# Nanobody design against a Bacillota protein-tyrosine-phosphatase

The target was a protein-tyrosine-phosphatase from unclassified Bacillota, or possibly one domain of it.

Target sequence: MMDIHSHIIYGIDDGAKTMEDAVAMINMAYDDGIRSMIATPHYHENFKYDTGQMETRFQIIVDKFKKDKPDMKFYLGNEAYLDEYTLEALLNGKCKTLGGSRYVLVELSYNAPLKMIKNILFDIMIKGYVPIIAHCERLIKTKDDFRRVVELKEMGCFMQINASILLNGTKKRWLRRWLINRLKDHTISFISSDAHDINYRRPLLMDTYTKVYKKVGKDIANNVFIYNPQKIVTGGTII

Starting nanobody: DVQLVESGGGLVQPGGSLRLSCAASESDVRKLNIAWYRQGPGEQRELVAVIFPRDHTMYADSVKGRFTISRDNAKNMVYLLMSNLRPEDTAVYYCNRLHGEPWGQGTQVTVSS

All structures and binding outcomes here are computed predictions, with no experiments behind them.

## 1. M58R and H99F

In the model, M58R with H99F seemed to diminish affinity sharply relative to the starting design, the first parent. Binder M58 in CDR2 had rested against target F122. Binder H99 in CDR3 had lain against target M125 and V130, hydrogen bonding to the backbone of G156 and, through its own backbone, to R102.

The candidate could not be placed reliably. Phenylalanine lacks histidine's hydrogen-bonding nitrogens, and arginine brings charge to a nonpolar contact, so either mutation could have been responsible.

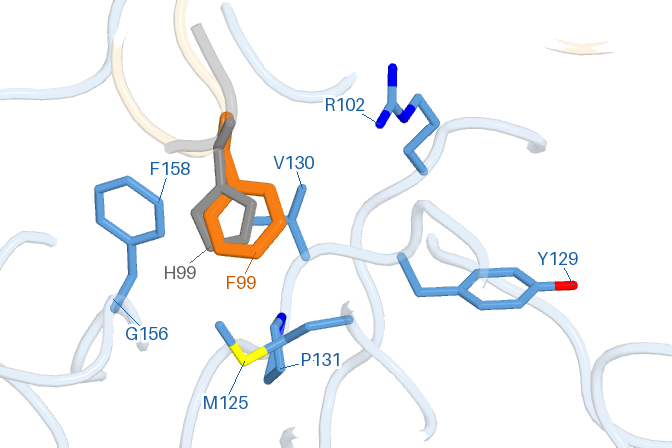
H99F near target R102, M125, V130 and G156, with the old side chain gray, the new one orange and target residues blue. Here and below, any dashes link polar atoms that lie close in one sampled model; a bond that most other predictions lack is treated as absent in the text.

## 2. F52L

Under F52L, predicted affinity for the target went down. Leucine at this CDR2 position still met target E154 and M155, as phenylalanine had, but binder framework residue L47 lost its backbone hydrogen bond with target I126. In this version of the loop, the smaller side chain may have shifted how the nanobody sat.

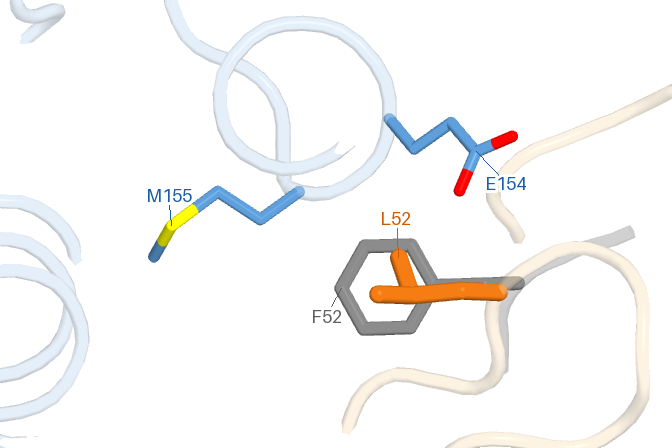
F52L beside target E154 and M155.

## 3. R54K

R54K in the binder was expected to raise affinity for the target. Arginine and lysine at this CDR2 position each formed a salt bridge with E154, on a target helix. Lysine's more compact charged group may have fitted better, though the contacts did not show why. This candidate became the parent.

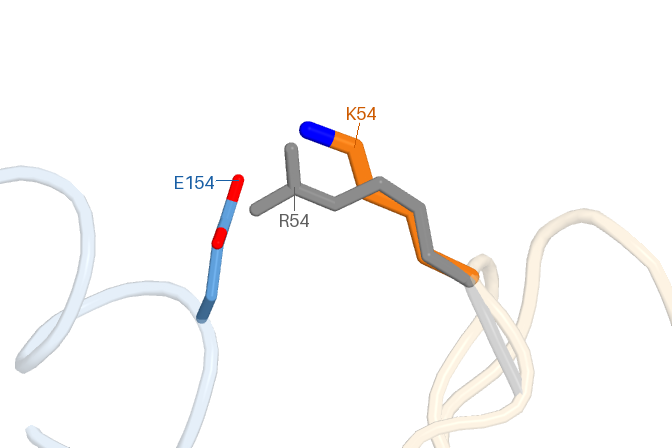
R54K beside target E154.

## 4. F52L

Made alongside K54, F52L seemed to diminish modelled affinity greatly. The parent's F52 had leaned on target E154 and M155, whereas the leucine variant found no dependable binding position. With the neighbouring loop residues as they stood, leucine apparently could not replace the broad ring.

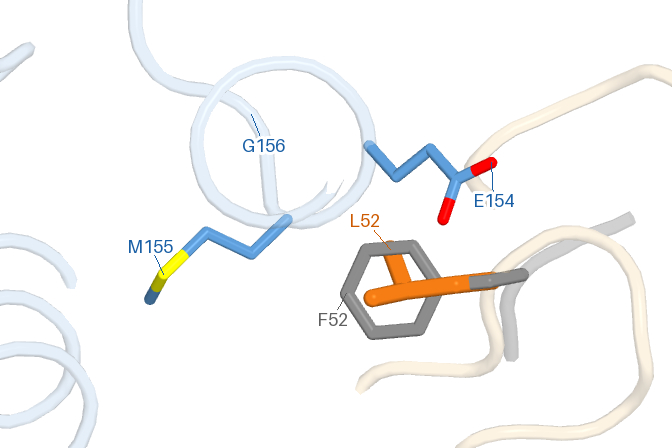
F52L with target E154, M155 and G156.

## 5. N33V

Under N33V, computed affinity fell steeply. Binder N33 in CDR1 had only grazed target E154 and G156, yet with valine the model gave no trustworthy complex. Such light contact hardly explained the loss, though a branched, nonpolar side chain may suit this spot less well than an amide that can hydrogen bond.

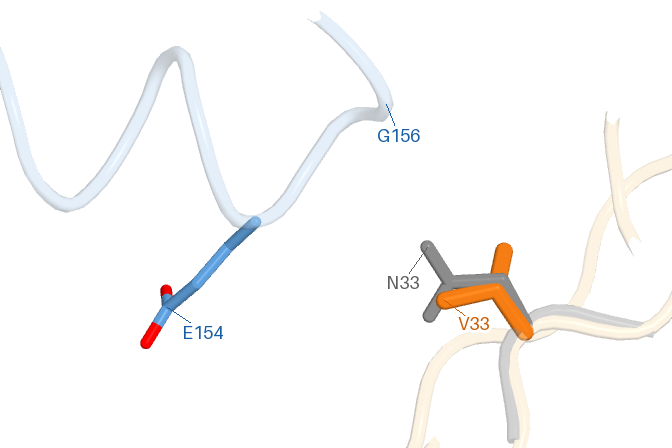
N33V laid onto the parent's pose, near target E154 and G156.

## 6. E101R

E101R in the binder was expected to leave affinity essentially intact. This CDR3 residue lay against target R102 before and after, although arginine put like charges close together. Binder N33 also gained a hydrogen bond to the backbone of target E154, which may have offset any repulsion. The mutation was not carried forward.

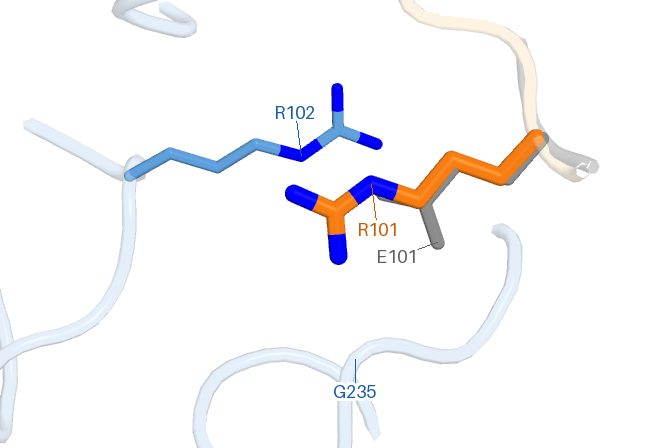
E101R near target R102 and G235.

## 7. N33T, M58V and H99Q

Together, N33T, M58V and H99Q seemed to diminish predicted affinity severely. In the parent, binder N33 skimmed target E154 and G156, binder M58 spanned target F122 and M155, and binder H99 held its original contacts.

No convincing complex emerged. Valine may lack methionine's reach, and glutamine cannot supply histidine's flat ring, but the effects of the three mutations could not be separated.

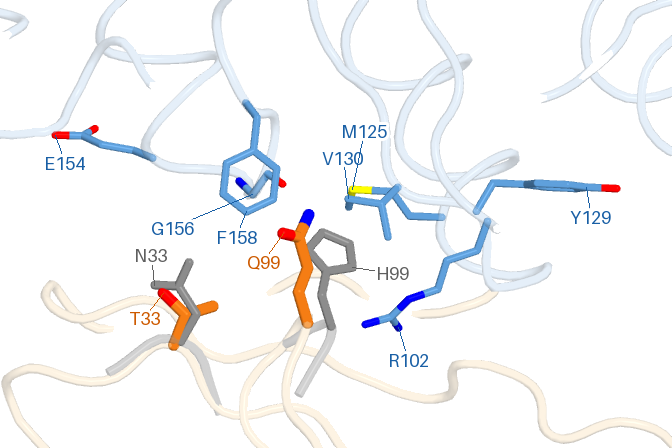
H99Q and N33T laid onto the parent's pose, near target R102, M125, V130, E154 and G156.

## 8. F52I and Y59H

Under F52I and Y59H, both in CDR2, modelled affinity dropped far below the parent's. Binder F52 had covered target E154 and M155, while binder Y59 only brushed target F122. The candidate's placement was uncertain. Isoleucine branches close to the backbone and may have fitted the loop poorly, although Y59H could also have contributed.

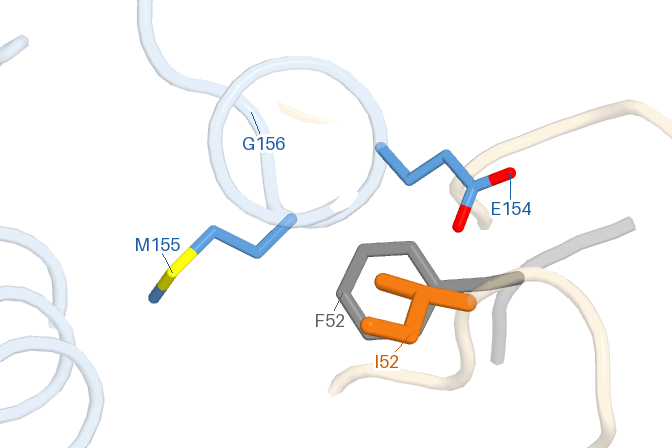
F52I beside target E154, M155 and G156.

## 9. R30S, K31L and F52L

R30S, K31L and F52L in the binder were expected to lower affinity substantially. R30 and K31 in CDR1 had made no lasting contact, leaving F52, against target E154 and M155, as the only interface residue changed. The model could not settle on a binding position. This resembled candidate 4, so the CDR1 mutations evidently did not compensate for F52L.

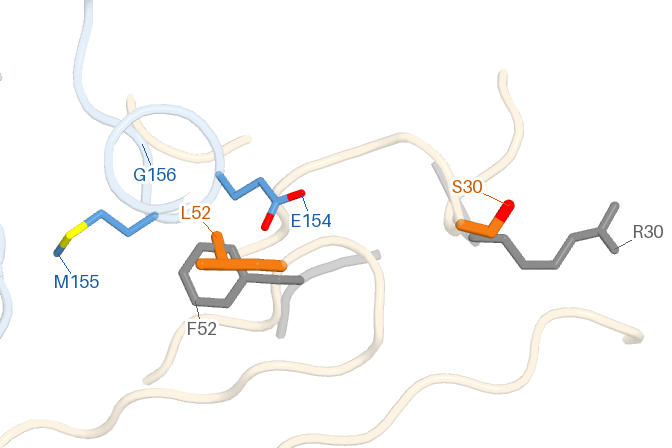
F52L and R30S, with target E154, M155 and G156.

## 10. F52L, P53K and H56S

F52L, P53K and H56S together seemed to enhance predicted affinity. Binder L52 kept the contact with target M155 but gave up E154, and CDR2 positions 53 and 56 had no stable target partner before or after. Elsewhere, binder N33 gained a hydrogen bond to the backbone of target E154, and binder L98 in CDR3 settled against target M125.

F52L alone had fared badly in this same parent, so P53K, H56S or both changed its effect or outweighed it. Removing a rigid proline may have let the loop reseat around leucine. All three mutations passed into the new parent.

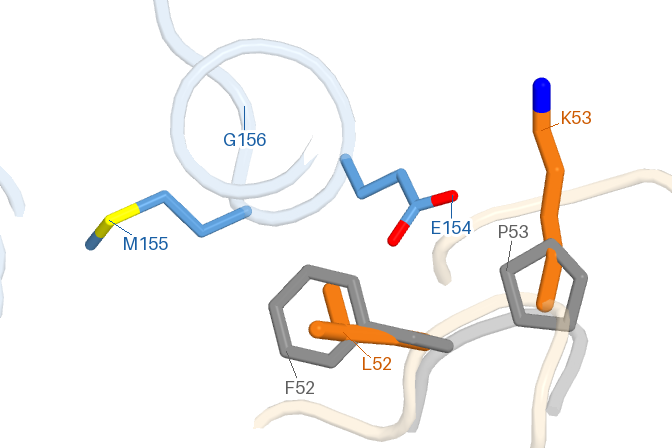
F52L and P53K, with target E154, M155 and G156.

## 11. M58R, L98M and E101D

Under M58R, L98M and E101D, computed affinity went down sharply. Binder M58 had contacted target F122 and M155, binder L98 had met target M125, and binder E101 had scarcely reached target R102. As with candidate 1, which shared M58R, no reliable complex was found. That suggested charge is unwelcome on this hydrophobic patch, though neither candidate isolated the mutation.

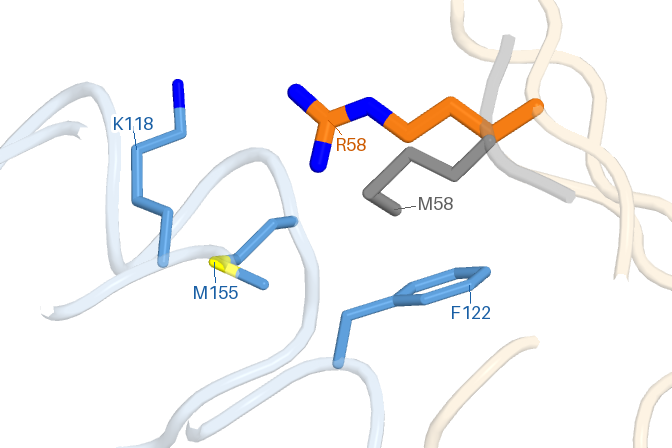
M58R among target K118, F122 and M155.

## 12. R30S

R30S in the binder was expected to leave affinity about where it was. Neither arginine nor serine at this CDR1 position engaged the target consistently, so there was probably little to lose by removing the charge. The parent kept R30.

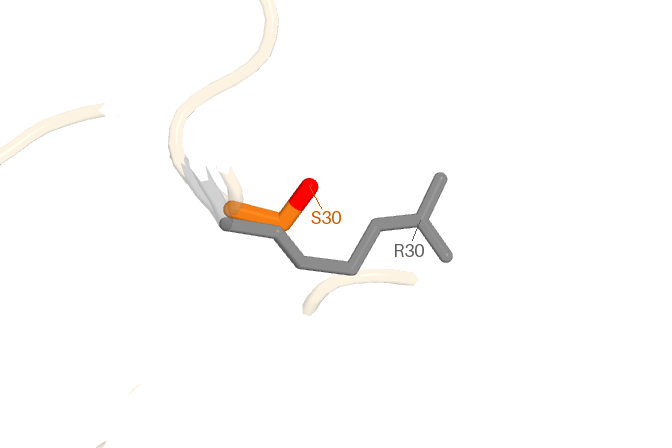
R30S, with no target residue near enough to draw.

## 13. L32Y and D55G

L32Y in CDR1 and D55G in CDR2 seemed to enhance modelled affinity. Neither position held a steady contact before or after. The only new feature put binder framework residue D61 near the like-charged target D123, so the contacts did not explain the gain. An effect on loop shape is plausible, since glycine permits unusual turns and tyrosine might brace nearby residues. The pair was carried forward as the new parent.

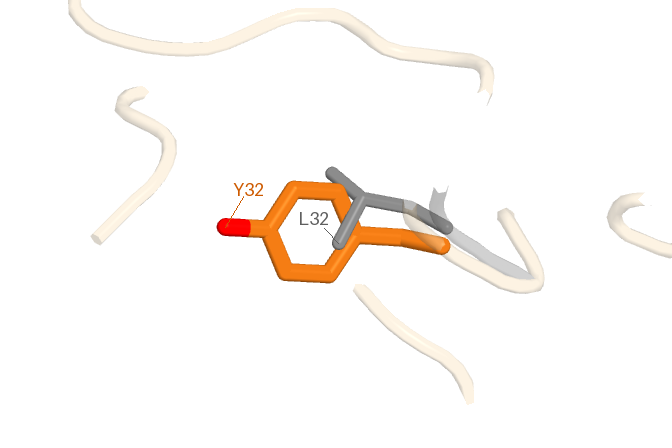
L32Y, with no target residue within drawing range.

## 14. V50I and E101Y

Under V50I and E101Y, predicted affinity fell a long way. Binder position 50 in CDR2 stayed against target F122, while position 101 lost its faint contact with target R102. Binder D61 also no longer lay near target D123. These changes did not account for so large a drop, although isoleucine's extra carbon may have crowded F122, or tyrosine may have disturbed CDR3.

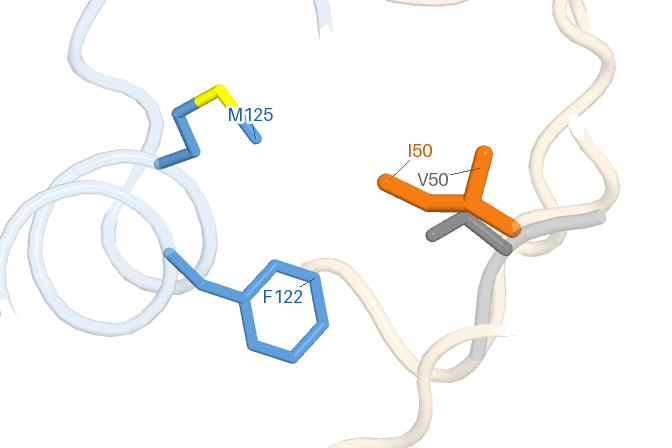
V50I beside target F122 and M125.

## 15. R97E and H99N

R97E and H99N in the binder's CDR3 were expected to lower affinity greatly. N99 preserved histidine's hydrogen bonds to target R102 and G156 and its contact with V130, but no longer reached M125. Binder position 97 lost a glancing contact with target T237, and binder framework residue E46 lost its packing and salt bridge with target K127.

Hydrogen bonding alone may therefore be insufficient at position 99, although the charge reversal at 97 could equally have done the damage.

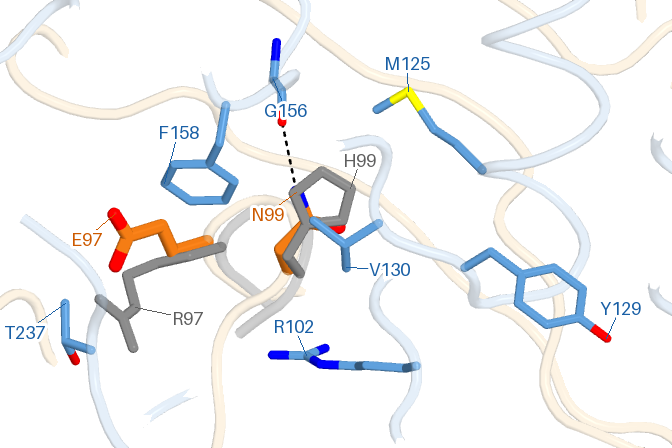
H99N and R97E, with target R102, M125, V130, G156 and T237.

## 16. V50M, M58L and L98K

V50M, M58L and L98K seemed to diminish computed affinity drastically. Binder V50 and M58 had shared target F122, with M58 also reaching M155, while binder L98 only brushed target M155 and G156 in this parent. The candidate had no credible placement. Reshaping the side chains around F122 or adding charge near M155 could each have spoiled the fit, and the parent was retained.

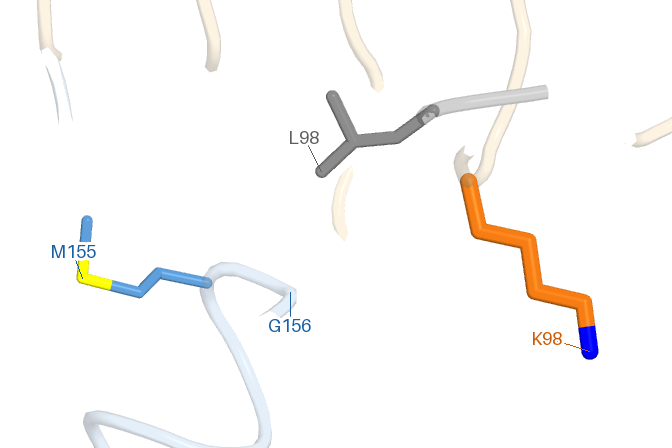
L98K near target M155 and G156.

## The final design

Candidate 13 was the best overall, carrying L32Y, F52L, P53K, R54K, D55G and H56S. Its interface was modelled with confidence, and its predicted binding was far better than the starting design's.

Final sequence: DVQLVESGGGLVQPGGSLRLSCAASESDVRKYNIAWYRQGPGEQRELVAVILKKGSTMYADSVKGRFTISRDNAKNMVYLLMSNLRPEDTAVYYCNRLHGEPWGQGTQVTVSS

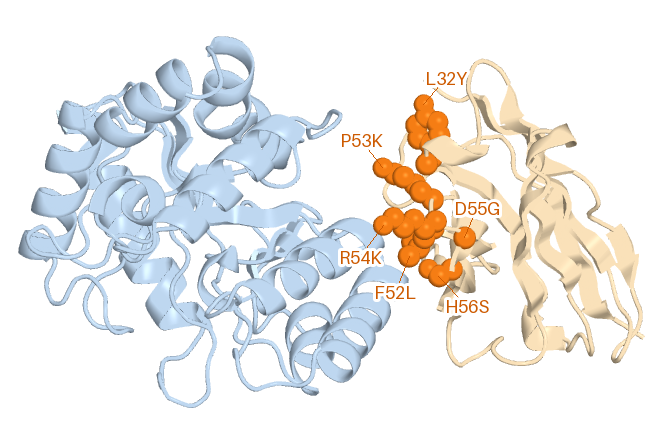
The final complex, with the target pale blue, the binder pale orange and side chains that differ from the start as orange spheres.

## What this target wants from a binder

The predictions favor a hydrophobic centre on the target's helices: binder L47, V50 and M58 around target F122, binder L47 and A60 against I126, and binder L52 and M58 against M155. They also favor histidine at binder position 99, which combines contact with target M125 and V130 with hydrogen bonds to the loop residues R102 and G156.

Around that centre, the preferred design pairs binder K54 with target E154 and binder E46 with target K127. Binder N33 and the backbone of L47 hydrogen bond to the target backbone at E154 and I126, respectively.

The predictions argue against valine at binder position 33, and against replacing V50, M58 or H99, although those three were changed only alongside other mutations. Leucine at 52 was favored only once P53K and H56S accompanied it, so a contact residue is best judged together with the loop that holds it.